Q: The target is a lipocalin family protein from Longimicrobium sp.

Target sequence: MLRGRFLIAMLIALAATLAGCGDPAGSDGITGEYTLRTVNGTAVPATLDPMTSIQAGSLELRRGGRFSFTIESSVPGSGPIPDRRVTTEEGTYTSSGSTISLFYEDVDANAVPVTGVVSGNTLTLAMPFGGAWVFVR

Starting minibinder: LPIKFDVEAFMKIVKENGIVTRKELRDFLKKNPDIYDEQLENFAELNGDDFKKEYGDILSDEELKDLIERVFLQSLRFFMIIRLEKDDEQ

Folding the sequences together gives this model.
């Protein structure tokens, strides 16, 4: 019991400061397309690490609990011009109050979901080593 | 809790082994458990003090080790999303 409650509390703590009083009117109240505005407080395009820059992103939350997440990144290439990559990830999401959890379709069973908070038109994801990613619809 | 992930180490693995897709990296690590364990140990060394400070009074050493690995896997998946191509599904 204590171990399970601690793990739940720790996952909630990873989403700590995300307890902003969003007012989702259920899952349908948060659907839509959110555009990435900032990575760790820096407007895109933003450096994520010395080898990666995030150029753009979007997160679509659909009715029925599916999401699409698109990232455009820039990485050092073999030539003088950085490589640009665009990828779209799919999966399901759940929500509880203002908290959401994203489950990528090809999730390793041992990995934790990506968590975030919706507050009005703002969605903030706690990315693993990317910090806070703020999206706006 | 800020997480440190050694992107350069994984990019070196990817480039030295001609890895292009996420499946190729997953398969490589499965076939090379010594490399997987080395990278997990490096991740634990980079982040262990922070995890122990935050959770050491509450979690056993075994529980803390399990948590560190779960966060490592989440971080590795994020690395794959931003740096590697999706698997060829055609």
């Amino acid at each position: 019991m204590l171990r399970g409650r601690f793990l739940i509390a720790m996952l909630i703590a990873l989403a700590a400061t995300l307890a902003g009083c969003g007012d989702p009117a259920g899952s349908d109240g948060i659907t839509g397309e959110y555009t990435l505005r900032t990575v760790n407080g820096t407007a895109v395009p933003a450096t994520l690490d010395p080898m990666t820059s995030i150029q753009a992103g979007s997160l679509e939350l659909r009715r029925g609990g599916r999401f699409s997440f698109t990232i455009e990144s820039s990485v050092p290439g073999s030539g003088p011009i950085p490589d640009r990559r665009v990828t779209t990830e799919e999966g399901t999401y759940t929500s509880s109050g203002s908290t959401i959890s994203l489950f990528y379709e090809d999730v390793d069973a041992n990995a934790v979901p990506v968590t975030g908070v919706v507050s009005g038109n703002t969605l903030t994801l706690a990315m693993p080593f990317g910090g806070a990613w703020v999206f706006v619809r | 809790l800020p997480i440190k992930f050694d992107v350069e180490a994984f990019m070196k693995i990817v480039k030295e082994n001609g890895i292009v897709t996420r499946k190729e990296l997953r398969d490589f690590l499965k076939k090379n458990p010594d490399i997987y364990d080395e990278q997990l140990e490096n991740f634990a060394e980079l982040n262990g003090d922070d995890f122990k400070k935050e959770y050491g009074d509450i979690l056993s050493d075994e529980e803390l080790k399990d948590l560190i690995e779960r966060v490592f896997l989440q971080s590795l998946r994020f690395f794959m999303i931003i740096r590697l191509e999706k698997d060829d599904e055609q």

Every structure and binding outcome here is predicted from a model of the interface, not measured.

Is R83Y bad news for binding?

A: No, it is predicted to be good news, and this variant becomes the working design. In binder helix 4, arginine hydrogen-bonds to target T52 and the M51 backbone, and lies against M51 and V75. Tyrosine gives up M51 but keeps the T52 bond, packs against T52, V75 and P76, and adds a backbone hydrogen bond to target R85. A ring with a polar tip probably suits this partly nonpolar patch.

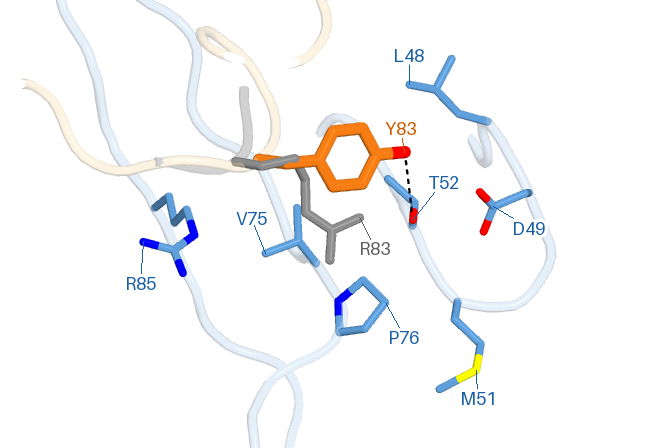
R83Y near target T52, V75 and P76, with the old side chain gray, the new one orange and target residues blue. These views use one predicted model apiece and draw its polar contacts as dashes; only those that persist from model to model count as bonds in the text.

Q: Does I82T make the association less stable?

A: Yes, the modelled association becomes much less stable, so I82 stays. This helix 4 isoleucine rests on target strand residues I54 and I71. Threonine keeps the backbone hydrogen bond to target S73 but loses that packing, presumably being too small and polar to cover the hydrophobic surface.

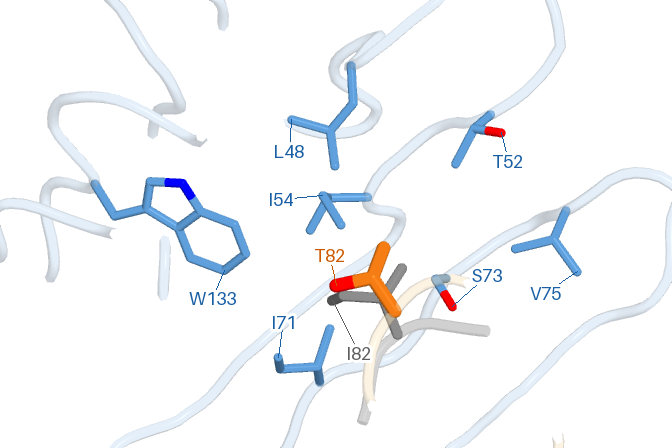
I82T with target I54, I71 and S73.

Q: With E63Q, is binding tightened or loosened?

A: Seemingly neither, in the prediction, and the change is not kept. Neither glutamate nor glutamine makes lasting contact with the target from this part of helix 4, which may explain why the charge matters little.

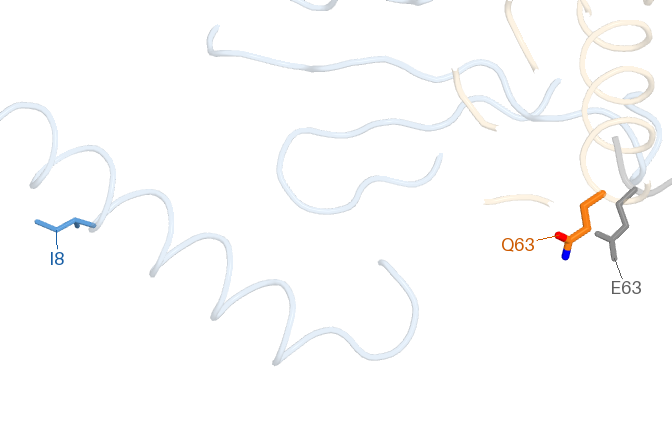
E63Q with target I8.

Q: Is R22N/F79W bad news?

A: Yes, very bad news for predicted binding, and both changes are dropped. In the working design, R22 in helix 2 forms a salt bridge with target E89, and F79 in helix 4 touches target F129. The variant cannot be placed on the target with confidence, so its contacts are unknown. The lost charge, the bulkier ring or both could be responsible.

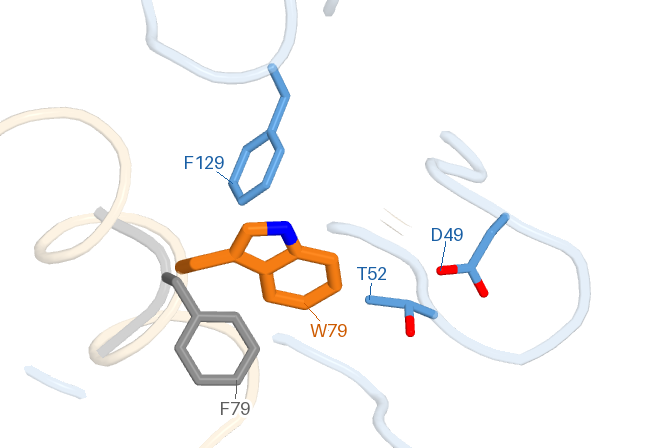
F79W with target D49, T52 and F129.

Q: Does E41D/Q74A destabilize the association?

A: No, the computed association becomes more stable, and both changes enter the working design. Position 41, in helix 3, has no steady contact either way. Q74, in helix 4, hydrogen-bonds to the backbone of target V112 and P113 and packs against V112 and P128, whereas alanine only grazes this area. Meanwhile binder R70 gains a backbone-to-backbone hydrogen bond with V112, and binder V71 settles against it. A small side chain may let the helix sit closer, though neither change is tried alone.

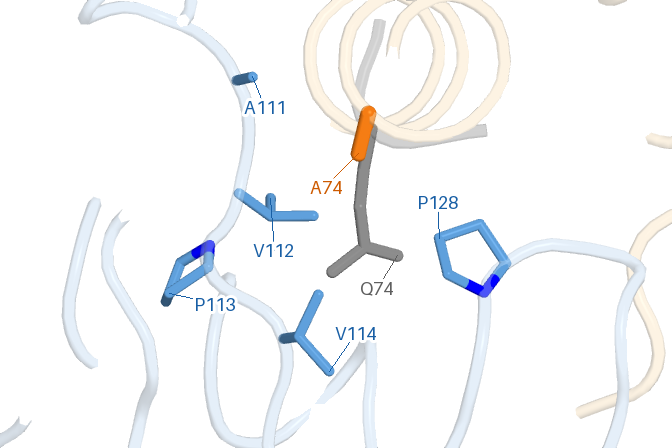
Q74A with target V112, P113 and P128.

Q: Does L73A tighten or loosen binding?

A: Neither, by the look of the model, so leucine remains. From helix 4 it contacts target loop residues N110 and A111, while alanine reaches only A111. The extra contact apparently adds little.

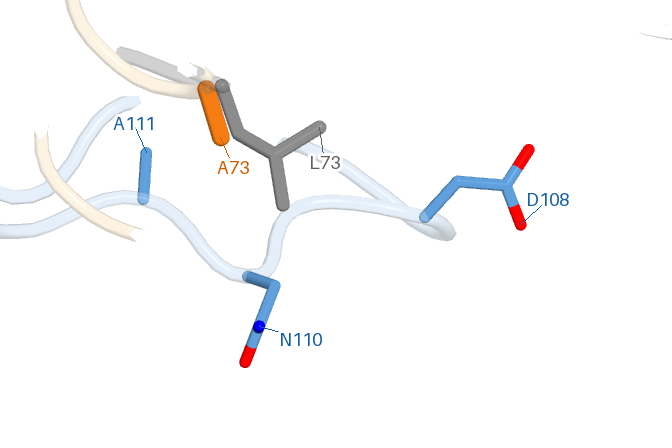
L73A with target N110 and A111.

Q: Is R77H bad news for the binder?

A: No, it is very good news for predicted binding, and it joins the working design. The helix 4 arginine forms salt bridges with target E89 and D106 and packs against Y104 and V107. Histidine loses those bridges but packs against Y104, D106 and V107 and hydrogen-bonds to D106. The binder shifts: its R22 now pairs with D106, its L73 reaches D108, and its I82 backbone bonds to target R85. A compact polar ring may fit better while leaving room for R22 to approach D106.

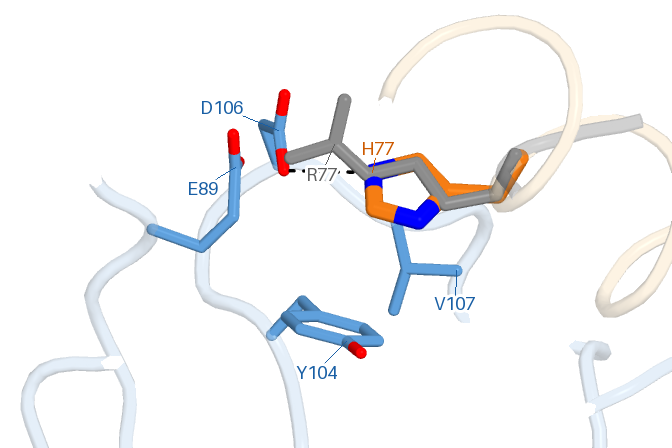
R77H with target E89, Y104, D106 and V107.

Q: Does R70I make the association less stable?

A: Yes, far less stable in the model, so R70 is retained. This helix 4 arginine packs against target N110 and V112, hydrogen-bonds to the N110 backbone, and pairs its own backbone with that of V112. Isoleucine touches target R5 and V112 but makes neither bond. The binder moves, and its V71 and L73 lose contacts with the same loop, suggesting that arginine anchors the helix there.

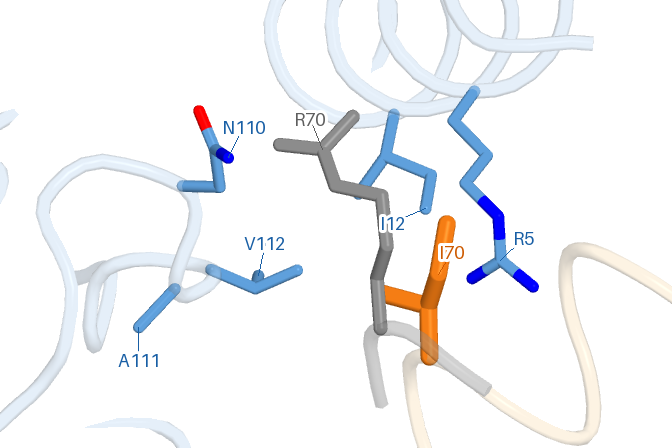
R70I with target R5, N110 and V112.

Q: With V71L/F78Y, is binding tightened or loosened?

A: Loosened, according to the prediction, and neither helix 4 change is kept. Leucine keeps valine's contact with target V112 and adds I12. Tyrosine meets the same target residues as phenylalanine: M127, P128, F129, G130 and W133. Binder I82 loses its backbone bond to target R85. A hydroxyl may be unwelcome in the nonpolar site around position 78, but the pair leaves the cause open.

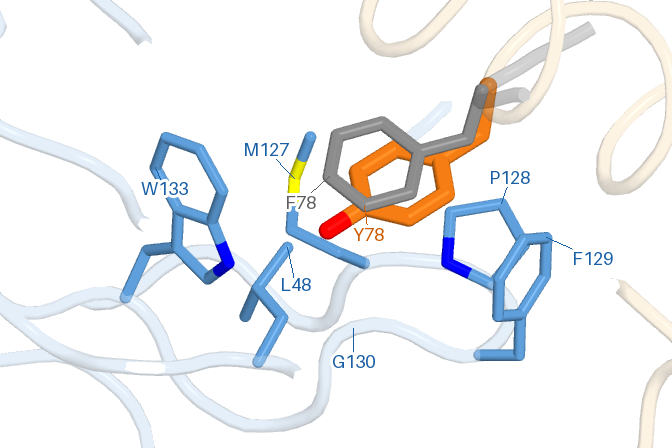
F78Y with target M127, P128, F129 and W133.

Q: Is L59V/H77F bad news for binding?

A: Yes, the model ranks it lower, and the working design stands. In a binder loop, L59 has no steady contact, and valine merely brushes target I8 and L11. Phenylalanine at 77 preserves the packing against target Y104, D106 and V107 but cannot hydrogen-bond to D106, and binder R22 loses its salt bridge there too. That suggests histidine's polarity matters, although L59V could contribute.

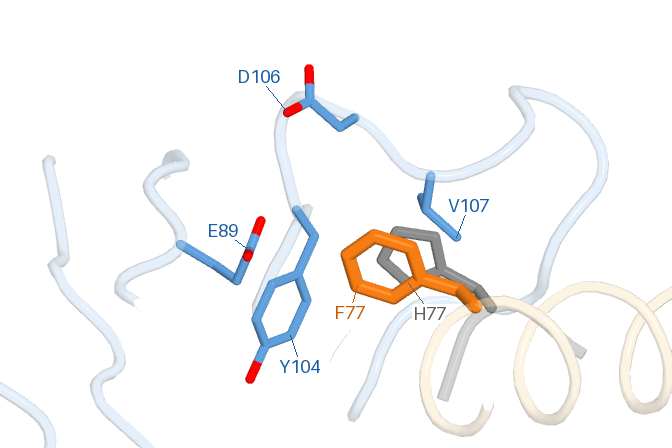
H77F with target Y104, D106 and V107.

Q: Does G56R/A74K destabilize the complex?

A: Yes, its predicted stability falls, so both changes are discarded. Position 56, in helix 3, stays out of steady contact. Lysine at 74 reaches further than alanine, packing against target V112, V114 and P128 and bonding to the P113 backbone. Yet the binder shifts, its V71 leaves V112, and its F78 leaves G130. A long side chain may prop the helix away, though G56R is not ruled out.

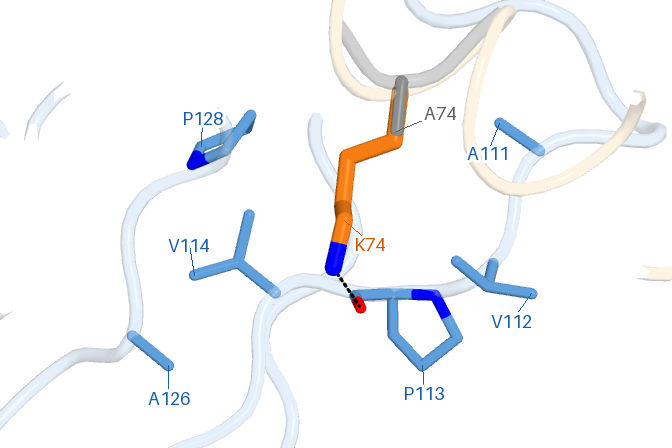
A74K with target V112, P113, V114 and P128.

Q: Is binding tighter or looser with F5L?

A: Seemingly neither, as computed, and F5 stays. In the binder's opening loop, both phenylalanine and leucine rest against target F129, so an aliphatic side chain appears to serve as well as a ring.

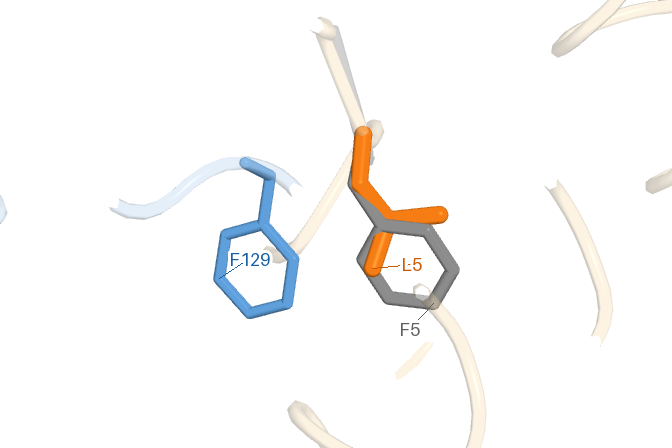
F5L with target F129.

Q: Is R70V/A74R bad news?

A: Yes, predicted binding is much worse, and the variant is set aside. Valine at 70 touches target I8 and V112 but loses the hydrogen bonds to N110 and V112. Arginine at 74 packs against V112 and P128, which alanine only grazes. The binder shifts, and its V71 and L73 lose the same contacts as with R70I. Removing R70 could therefore suffice to explain the result, leaving the effect of A74R uncertain.

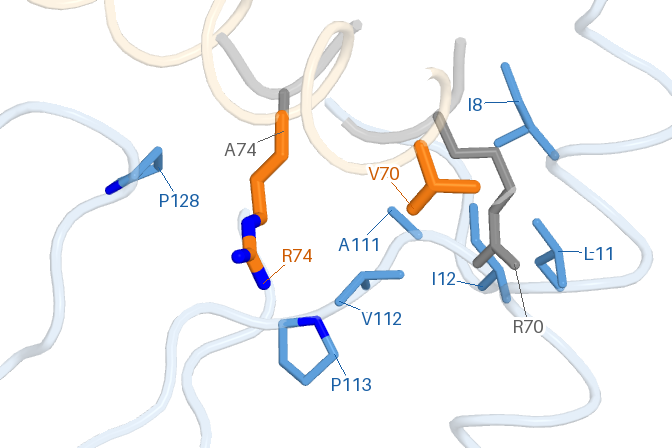
R70V/A74R with target I8, V112 and P128.

Q: Does S75M/L84D make the association less stable?

A: Yes, much less stable in the prediction, so neither is carried forward. In helix 4, serine touches target F129, and methionine adds P128. In the following loop, leucine and aspartate both make a backbone hydrogen bond to target R85. The binder repositions, its I3 and V7 leave F129, and its H77 loses the bond to D106. Crowding by methionine is plausible, but so is a cost from the new charge.

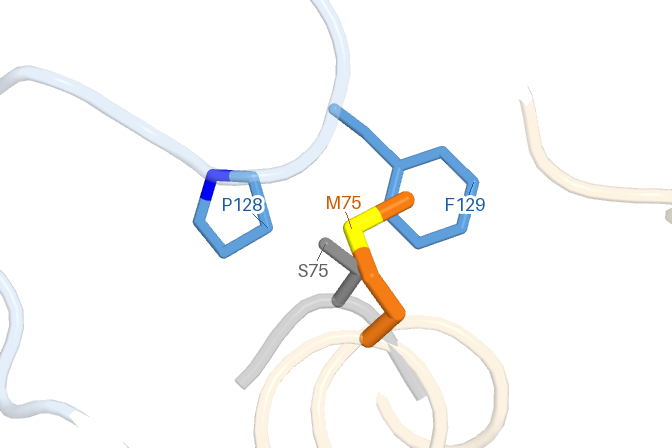
S75M with target P128 and F129.

Q: With L67F, does binding tighten or loosen?

A: Neither, by the look of the prediction, and L67 remains. This helix 4 leucine skims target V112, while phenylalanine packs against it. The fuller contact brings no evident benefit.

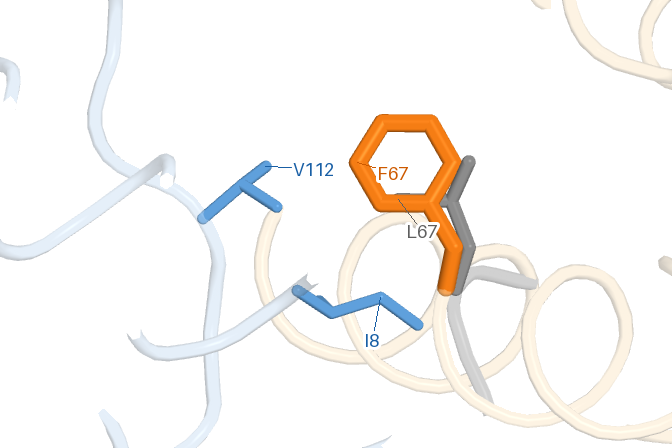
L67F with target I8 and V112.

Q: Is L59M bad news for binding?

A: No, it is neither good nor bad in the model, and it is not adopted. Unlike leucine, methionine reaches from the binder loop to target L14, while binder Y83 loses touch with P76. Position 59 looks peripheral.

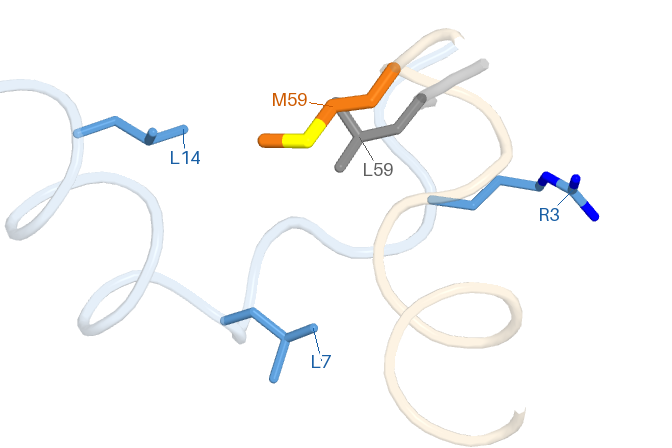
L59M with target L7 and L14.

Q: Does V71F/E85R destabilize the association?

A: No, computed stability is about the same, and the working design is unchanged. Phenylalanine at 71 contacts target V112, as valine does. In the binder's closing loop, glutamate 85 barely meets target R85, and its replacement puts two positive charges close together. Binder I82 and Y83 also lose contacts with target R85 and P76, respectively. The contacts do not explain why this costs so little.

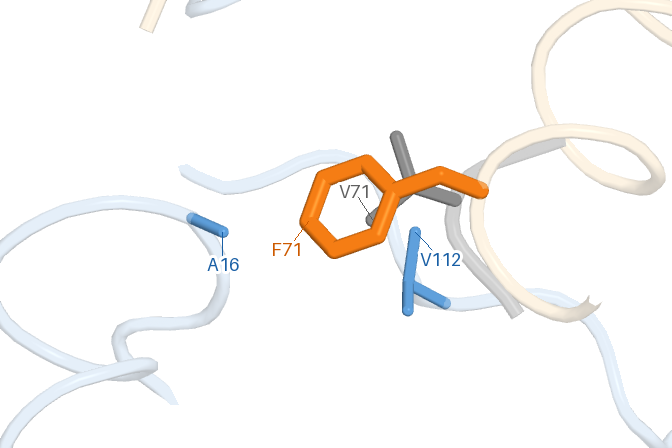
V71F with target A16 and V112.

Q: With D57G/E63Q, is binding tightened or loosened?

A: Seemingly neither, in the model, so these are left out. Position 57 in helix 3 and position 63 in helix 4 have no lasting target contact before or after, consistent with E63Q alone.

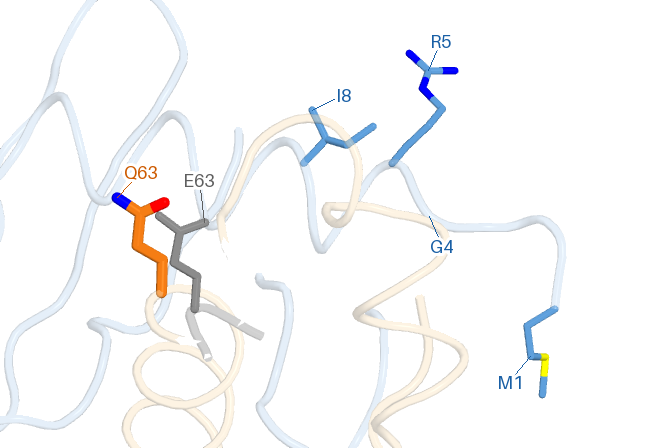
E63Q with target M1, G4, R5 and I8.

Q: Which design is best overall?

A: The one carrying E41D/Q74A/R77H/R83Y. It is predicted to bind far better than the start, with a confidently modelled interface.

Its sequence is: LPIKFDVEAFMKIVKENGIVTRKELRDFLKKNPDIYDEQLDNFAELNGDDFKKEYGDILSDEELKDLIERVFLASLHFFMIIYLEKDDEQ

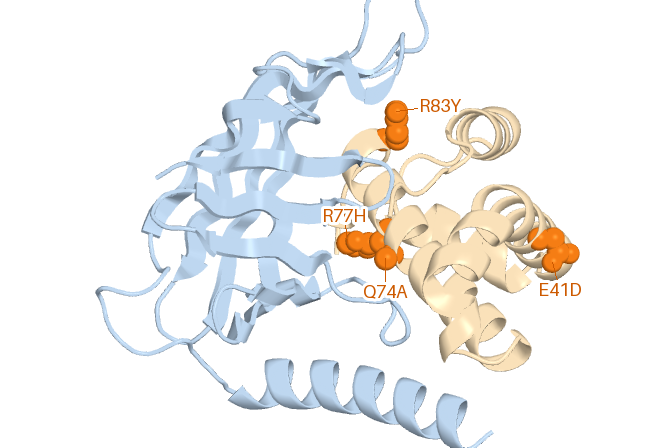
The final complex, with the target pale blue, the binder pale orange and side chains that differ from the start as orange spheres.

Q: What does this target want from a binder?

A: The predictions favor an interface carried mainly by helix 4. Single changes give the clearest guidance: arginine at 70 to hydrogen-bond with the target loop at N110 and V112, histidine at 77 against target Y104 and D106, hydrophobic isoleucine at 82 against target I71, and tyrosine at 83 against target T52, V75 and P76.

Paired changes suggest, less firmly, small residues at binder 74 and 75, phenylalanines at 78 and 79 around target F129, and arginine at 22 to pair with target E89 and D106. Binder I3, F5 and V7 add hydrophobic cover on F129, with leucine also tolerated at 5.

The predictions argue against replacing R70 with a branched nonpolar residue or placing a small polar one at 82, and more tentatively against losing the hydrogen bond at 77 or adding bulk at 74 and 75. Extra contacts alone, as at binder 59 and 67, bring no predicted gain.